The target was an antitoxin Xre/MbcA/ParS-like toxin-binding domain-containing protein from the Parcubacteria group: MALYLSVRTIMQKNRELLDLLDPLEDVLSFDLTAHLLGVSREQLFKYDALSEDIPSHVEARVRFLNAVCGYLLGAYNDDGIRAWFLRKRVQLDNKSPAGVLSGEWNPDDAKPRAVLKLARQLIS

The starting design was a 65-residue minibinder: MTVAERFFRIKMALLMLYRSLKRELAGAGPSAADALEAIFKAILAIIEAQEEREERRERRGERPQ

Backbone model:
Amino acid sequence: MALYLSVRTIMQKNRELLDLLDPLEDVLSFDLTAHLLGVSREQLFKYDALSEDIPSHVEARVRFLNAVCGYLLGAYNDDGIRAWFLRKRVQLDNKSPAGVLSGEWNPDDAKPRAVLKLARQLIS
Amino acid sequence: MTVAERFFRIKMALLMLYRSLKRELAGAGPSAADALEAIFKAILAIIEAQEEREERRERRGERPQ
Repeated sequence: MALYLSVRTIMQKNRELLDLLDPLEDVLSFDLTAHLLGVSREQLFKYDALSEDIPSHVEARVRFLNAVCGYLLGAYNDDGIRAWFLRKRVQLDNKSPAGVLSGEWNPDDAKPRAVLKLARQLIS
Repeated sequence: MTVAERFFRIKMALLMLYRSLKRELAGAGPSAADALEAIFKAILAIIEAQEEREERRERRGERPQ
């Protein structure tokens, strides 16, 4: 009984994360999403296919990107959001948000927080 | 284009079809969702088996005919 409930809870969590990941991929495209999450295209496919569990550090990045995109959706369509991630910013040491959110990064790091601050300023 | 790249395009097309059907079947109940997921995974397994066969042929230099 306890093992069955634990497995069911994990499977339900993975499906709920896909409810966050699927719209993110629709807005940003598959390739940009894989880049921002710091995973290969093949690994992102495995998450989408429910072939592997989404690790907690990837989950944190998915939730962070959903927060960023939530602010951007108030100001831009999908094309505008994609361009926003690619545009170089003085506030990010002349890097784009996609450049800052590459490789190993955590939502609590200073540069990712600066990306979130830039997005939040669009609505405040 | 490599074998892996060709098959990834096929798998992405399958995934996009699966996601579209999942959205259309939203609210049809958990039995329908489970069946769709099982069908998707079965087709994916068939595609991945064919990909592995073609990758092995490429590594050995064998021709398809």

The site was mostly helical. Its hydrophobic part included target Phe30, Phe45, Ala49 and the loop residue Leu50, and beside it ran an acidic stretch of Asp22, Glu25 and Asp26. The binder's first helix reached both regions, while its second met Phe45, Ala49, Leu50 and Arg15 of the target.

All structures and binding outcomes here came from computation, and none was measured. Each step changed the binder and was compared with the reference, the best design up to that point.

## Step 1: Arg9

Arg9, in the first helix, had no steady contact with the target. When Arg9 to Pro was put into the binder, predicted affinity held about level. Proline made no steady contact either. It often disturbs helices, but this position apparently tolerated it. The starting design remained the reference.

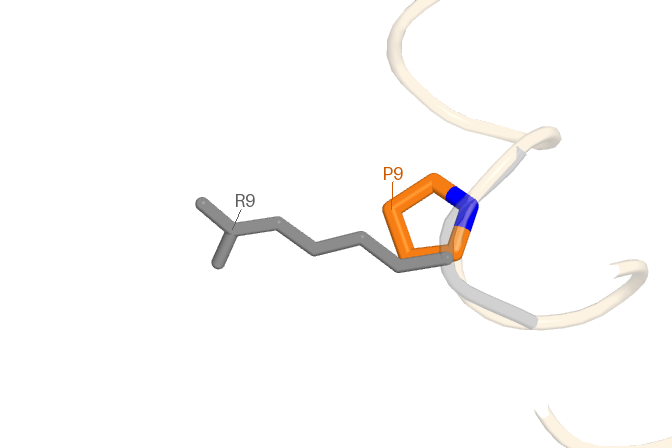
Arg9 to Pro, with the old side chain gray and the new one orange; target residues, blue in these close-ups, are too distant to appear here. These views use one predicted model apiece and draw its polar contacts as dashes; the text goes by what most predictions agree on, which may be fewer bonds.

## Step 2: Leu15

Leu15, midway along the first helix, packed against target Phe45 and Asp48. In the computational screen, Leu15 to Phe was predicted to weaken binding greatly. The variant could not be placed reliably on the target and was dropped. A rigid ring probably fitted poorly in a space that suited leucine.

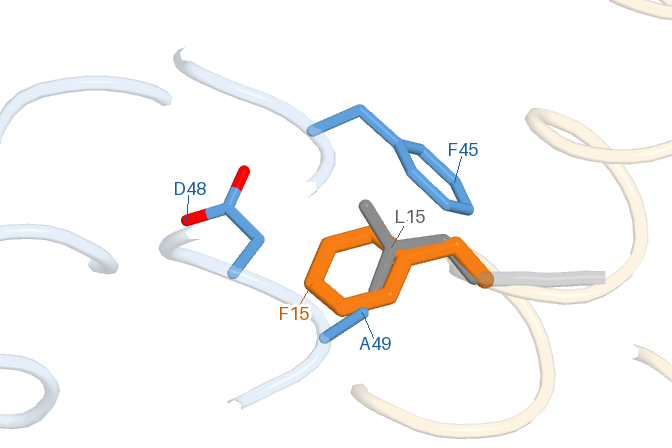
Leu15 to Phe beside target Phe45, Asp48 and Ala49.

## Step 3: Phe8

Phe8, in the first helix, lay against target Phe30, Arg41, Glu42 and Phe45. With Phe8 to Ile, the binder was expected to bind far less tightly. No dependable complex emerged, and Phe8 stayed. Isoleucine is hydrophobic too, but its shorter, branched side chain probably could not cover the same surface as a flat ring.

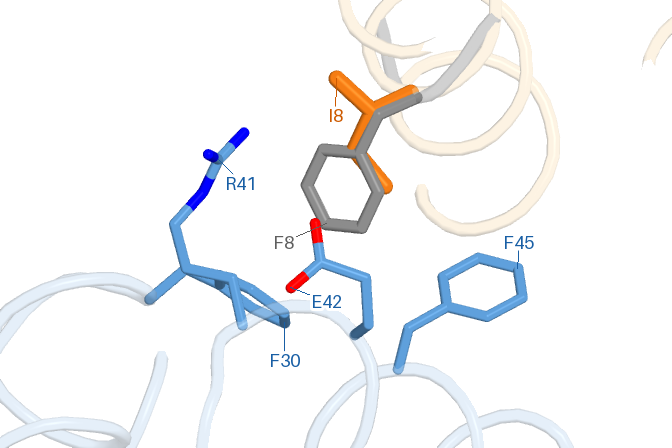
Phe8 to Ile with target Phe30, Arg41, Glu42 and Phe45.

## Step 4: Lys11

Lys11, a helical turn beyond Phe8, rested on target Phe45. When Lys11 to Met was introduced, predicted affinity fell steeply. The binding mode became uncertain, and the change was discarded. Methionine offers a similar flexible chain without the charge, so the amine may have mattered, perhaps through attraction to the aromatic ring.

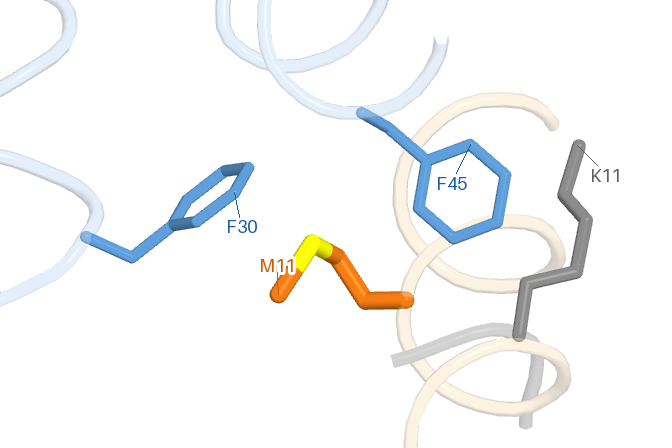
Lys11 to Met near target Phe30 and Phe45.

## Step 5: Lys11 again

Lys11 to Glu reversed the charge next to target Phe45. This change was predicted to weaken binding severely. Again no clear arrangement was found, and lysine was retained. A carboxylate is a poor partner for an aromatic face, and the two substitutions together suggested a need for both length and positive charge.

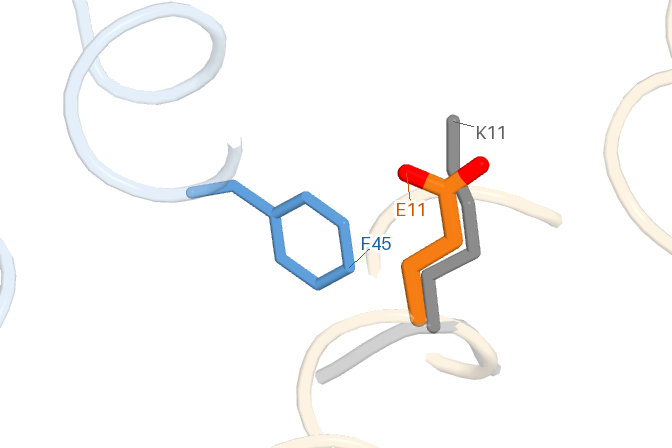
Lys11 to Glu beside target Phe45.

## Step 6: Phe8, Lys11 and Phe40

This step combined Phe8 to Leu, Lys11 to Ala and Phe40 to Leu. The first two positions shared target Phe45, while Phe40, in the second helix, covered target Ala49. With these changes, the binder was expected to bind much less tightly. It had no trustworthy position on the target and was set aside. All three side chains shrank, plausibly thinning the packing, but their effects could not be separated.

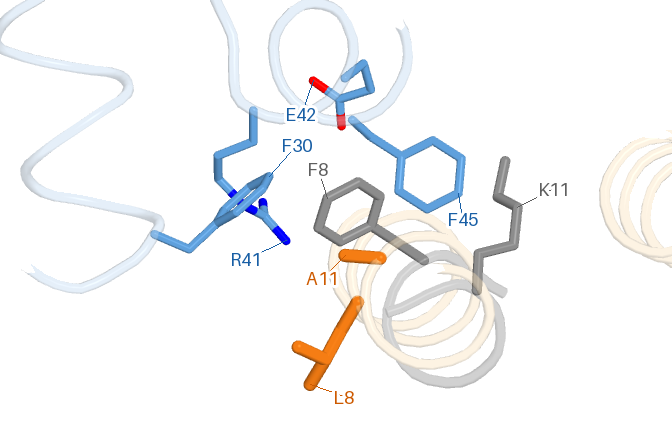
Phe8 to Leu and Lys11 to Ala with target Phe30, Arg41, Glu42 and Phe45.

## Step 7: Phe8, Lys11 and Arg23

Phe8 to Tyr and Lys11 to Gly altered two neighbours of target Phe45, and Arg23 to Asn replaced a first-helix residue that only grazed target Asp26. When all three went in, predicted affinity dropped sharply. The complex was ill defined, and the reference stood. Glycine removes a side chain and loosens helices, which could have sufficed, so tyrosine itself could not be judged.

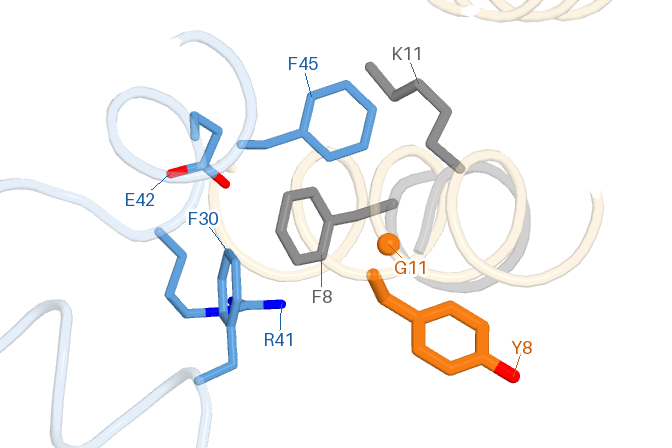
Phe8 to Tyr and Lys11 to Gly with target Phe30, Arg41, Glu42 and Phe45.

## Step 8: Phe8, Lys22 and Lys41

Phe8 to Asp came with Lys22 to Arg and Lys41 to Val. Phe8 occupied the aromatic patch, and Lys22 formed a salt bridge with target Asp22. Lys41, in the second helix, packed on target Leu50 and hydrogen-bonded to its backbone. The combination was predicted to weaken binding greatly. It yielded no credible complex and was abandoned. A carboxylate among aromatic rings was a likely cost, though valine also lacked lysine's hydrogen-bonding group.

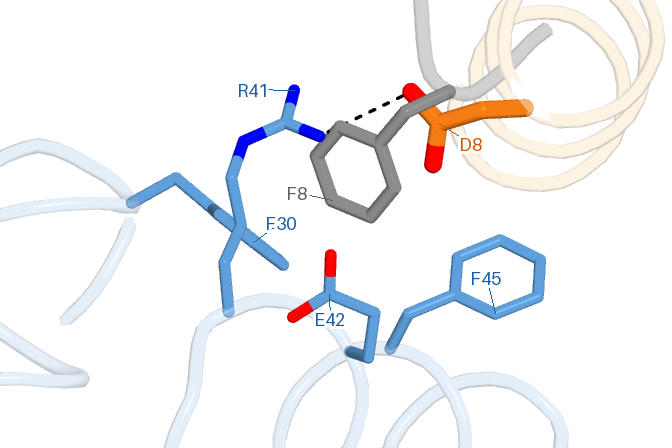
Phe8 to Asp among target Phe30, Arg41, Glu42 and Phe45.

## Step 9: Phe8, Lys11 and Leu15

Phe8 to Asp, Lys11 to Trp and Leu15 to Lys replaced a stripe of first-helix residues that all touched target Phe45. With this set, the binder was expected to bind far less tightly. Its placement was unresolved, and nothing was kept. Two new charges and a bulky ring probably disrupted the packing, although no single change could be blamed.

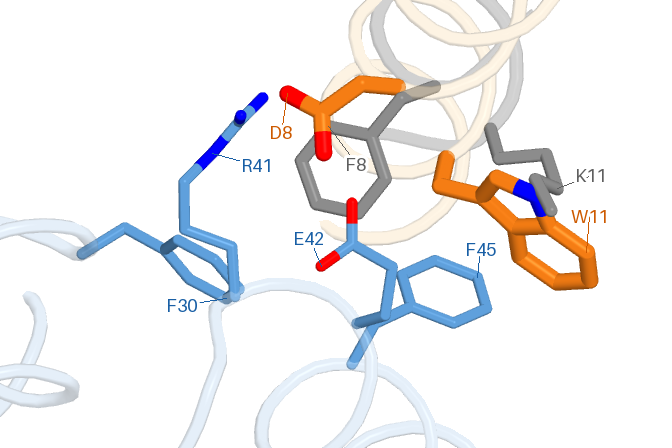
Phe8 to Asp and Lys11 to Trp with target Phe30, Arg41, Glu42 and Phe45.

## Step 10: Phe8, Arg19 and Leu44

The changes were Phe8 to Tyr, Arg19 to His and Leu44 to Tyr. Phe8 and the second helix's Leu44 both met target Phe45. Arg19, in the first helix, formed salt bridges with target Asp22, Glu25 and Asp26, and also packed on Asp22 and hydrogen-bonded to its backbone. When the three were introduced, predicted affinity fell heavily. No convincing complex remained, and the reference was unchanged. Lost charge pairing, crowding around Phe45, or both could have been responsible.

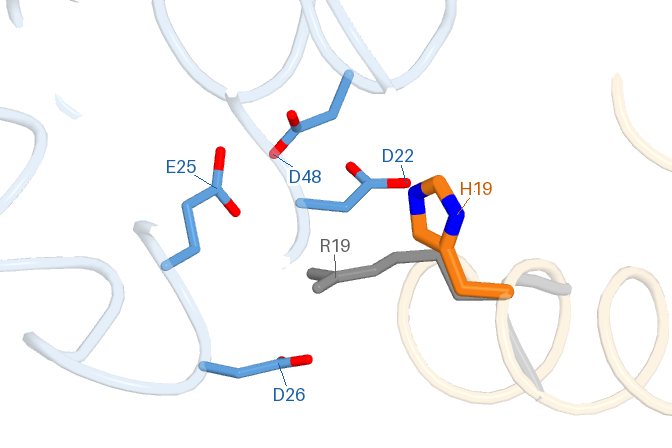
Arg19 to His near target Asp22, Glu25, Asp26 and Asp48.

## Step 11: Phe8, Arg9 and Arg23

Phe8 to Trp was combined with Arg9 to Pro and Arg23 to Lys. Phe8 sat in the aromatic patch, Arg9 had no steady partner, and Arg23 brushed target Asp26. In the screen, these changes were predicted to strengthen binding, and the variant became the reference.

Trp8 kept target Phe30, Arg41, Glu42 and Phe45 as partners, Pro9 stayed out of contact, and Lys23 formed a salt bridge with Asp26. Binder Arg19 shifted its packing from Asp22 to Glu25, and binder Lys41 lost its hydrogen bond to Leu50. Proline alone had made little difference, so the broader ring, the new salt bridge, or both probably contributed.

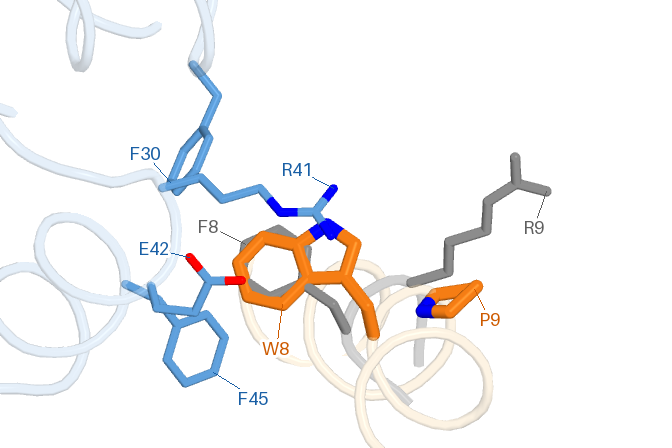
Phe8 to Trp and Arg9 to Pro with target Phe30, Arg41, Glu42 and Phe45.

## Step 12: Phe40

Phe40 reached from the second helix to target Ala49. With Phe40 to Val, the binder was expected to bind much less tightly. The model settled on no reliable complex, and Phe40 was kept. Because alanine projects so little, a large side chain was probably needed to close the gap.

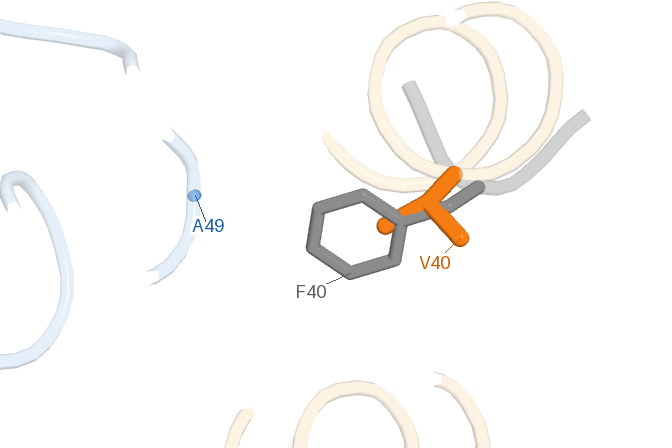
Phe40 to Val beside target Ala49.

## Step 13: Arg19

Arg19 still paired with target Asp22, Glu25 and Asp26. When Arg19 to His was introduced alone, predicted affinity fell steeply. The binder's position became doubtful, and the change was rejected. Histidine is shorter and mostly uncharged at neutral pH, so it probably could not engage the acidic stretch.

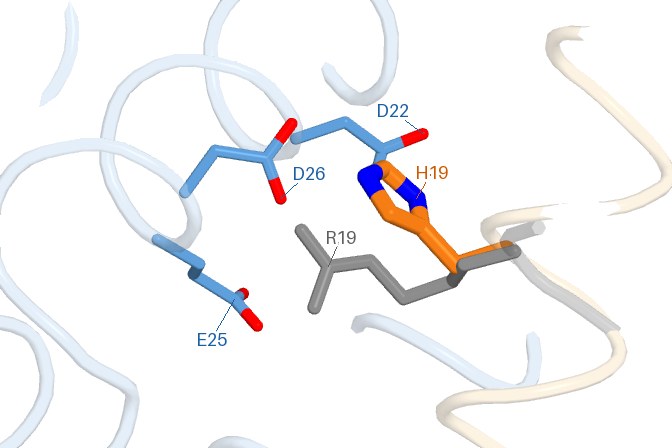
Arg19 to His with target Asp22, Glu25 and Asp26.

## Step 14: Leu15 again

Leu15 still lay against target Phe45 and Asp48, now in a binder carrying Trp8. Here Leu15 to Phe was predicted to weaken binding severely. No secure fit appeared, and leucine stayed. The same result in two backgrounds supported the inference that this space could not accommodate a ring.

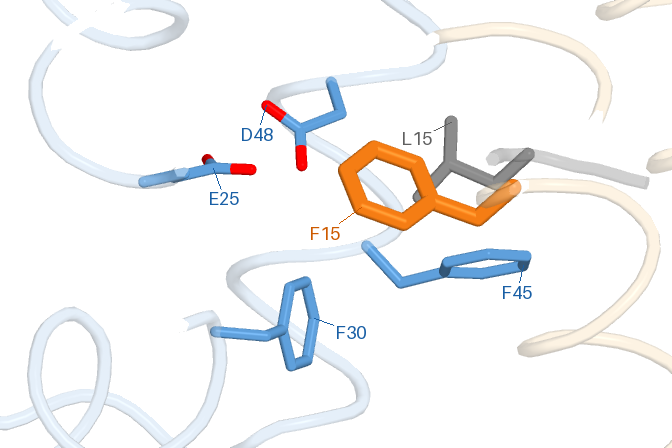
Leu15 to Phe among target Glu25, Phe30, Phe45 and Asp48.

## Step 15: Lys22

Lys22, late in the first helix, formed a salt bridge with target Asp22. With Lys22 to Leu, the binder was expected to bind far less tightly. The variant lacked a well-defined complex and went no further. Although target Leu18 lay nearby, a hydrophobic side chain apparently could not compensate for the lost charge pair.

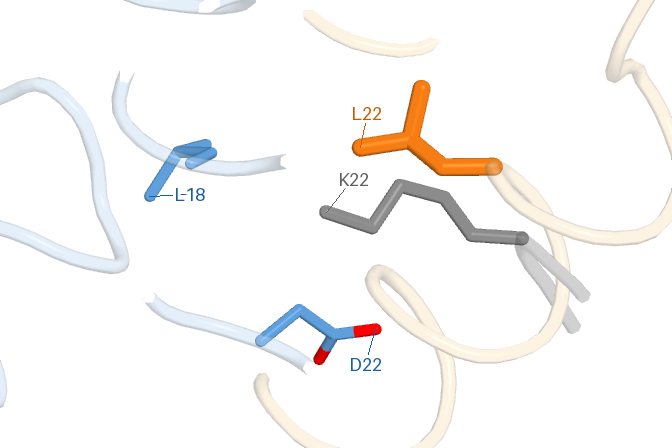
Lys22 to Leu near target Leu18 and Asp22.

## Step 16: Glu55

Glu55, far along the second helix, had no steady target contact. When Glu55 to Val was put into the binder, predicted affinity rose, and this design became the reference. Valine had no steady partner either, so the contacts did not explain the gain.

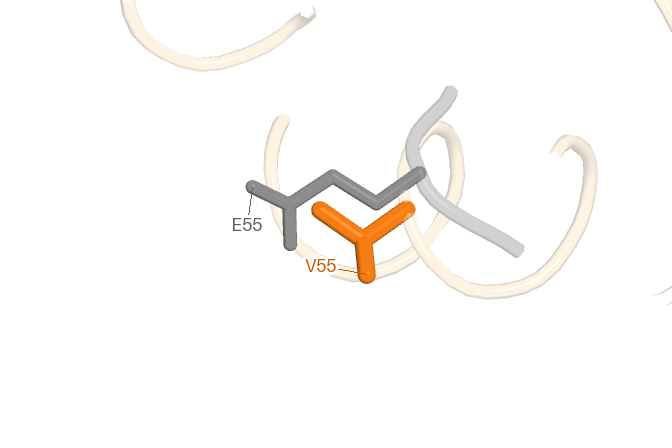
Glu55 to Val, with no target residue close enough to be drawn.

## Step 17: Glu48

Glu48, in the second helix, made only glancing contact with target Phe45. In the screen, Glu48 to Asn was predicted to weaken binding greatly. The complex could no longer be modelled with confidence, and Glu48 stayed. So faint a contact hardly accounted for the loss, but asparagine's poor helix-forming tendency may have played a part.

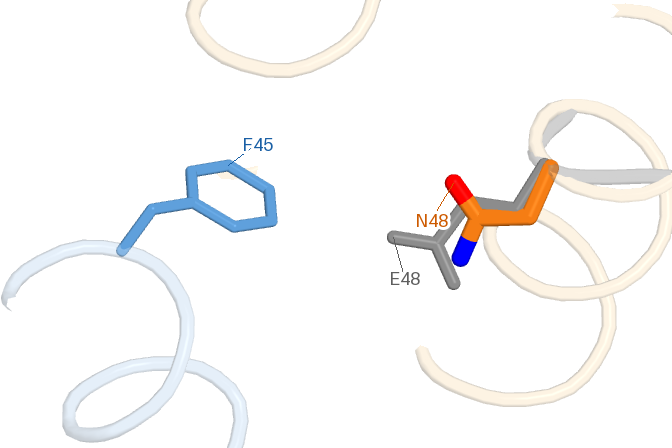
Glu48 to Asn beside target Phe45.

## Step 18: Arg19 again

Besides its salt bridges along the acidic stretch, Arg19 packed on target Glu25 and hydrogen-bonded to the backbone of target Asp22. With Arg19 to Lys, the binder was expected to bind more tightly, and the variant became the reference.

Lys19 retained only the salt bridges to Asp22 and Glu25, while binder Lys23 served Asp26. Unlike histidine, lysine preserved a positive charge on a long chain, which was probably the essential feature. The contacts did not show why it surpassed arginine.

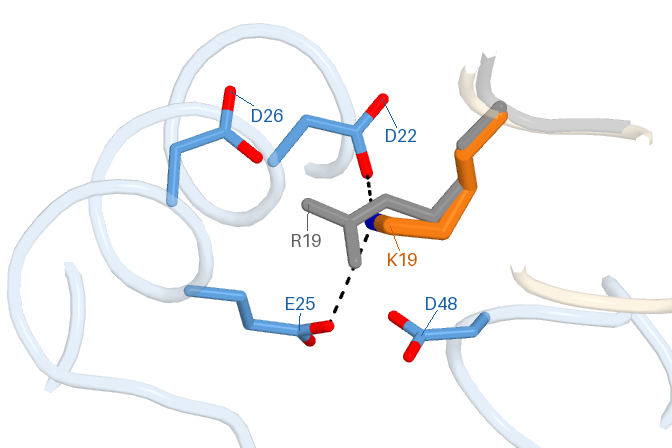
Arg19 to Lys with target Asp22, Glu25, Asp26 and Asp48.

## Step 19: Tyr18

Tyr18, in the first helix, lightly touched target Asp48. When Tyr18 to Arg was introduced, predicted affinity fell sharply, and the change was not adopted.

Arg18 hydrogen-bonded to the backbone of Asp48, and binder Leu15 gained contact with target Phe30. However, binder Met12 left target Phe45, and binder Glu37 lost its salt bridge to target Arg15. The new bond seemed to come with a shift that cost more elsewhere.

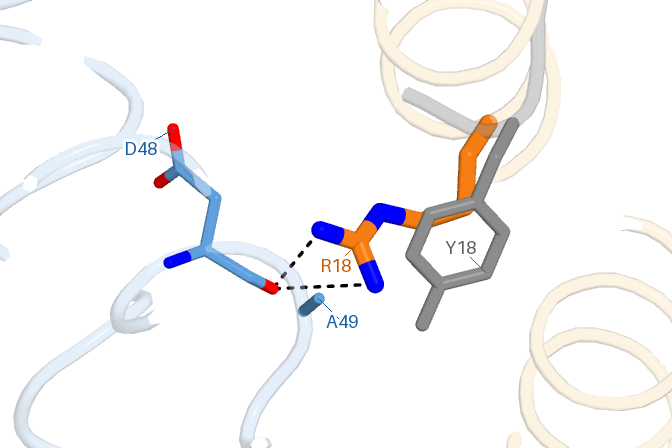
Tyr18 to Arg near target Asp48 and Ala49.

## What the target wanted

The best design came from step 18 and carried Trp8, Pro9, Lys19, Lys23 and Val55. Its interface was modelled confidently, and it was predicted to bind far better than the start.

Its sequence was: MTVAERFWPIKMALLMLYKSLKKELAGAGPSAADALEAIFKAILAIIEAQEEREVRRERRGERPQ

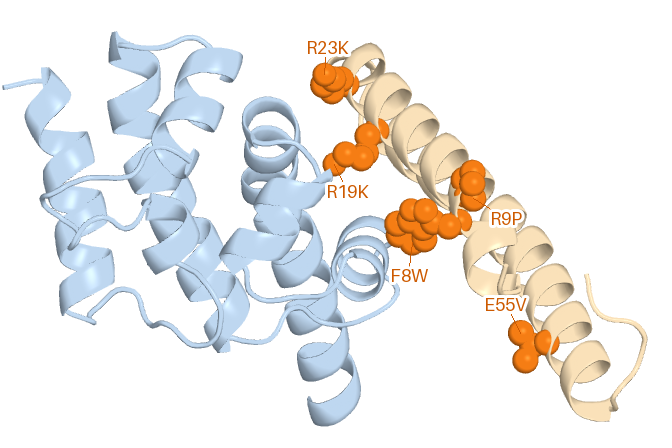
The final complex, with the target pale blue, the binder pale orange and side chains that differ from the start as orange spheres.

The predictions favored close packing around target Phe30 and Phe45. This meant a broad aromatic side chain at binder position 8, tryptophan in the best design, with lysine at 11 and leucine at 15. Binder Met12 and Leu44 completed that surface, though neither was varied alone, and bulky Phe40 covered target Ala49.

Opposite target Asp22, Glu25 and Asp26, they favored long, positively charged side chains, supplied by binder Lys19, Lys22 and Lys23. Binder Glu37 added a salt bridge to target Arg15 and packed on Leu50.

They disfavored smaller aliphatic residues at binder positions 8 and 40, phenylalanine at 15, and loss of positive charge at 11, 19 or 22. They also favored keeping Tyr18 and Glu48, whose light contacts understated the predicted cost of replacing them.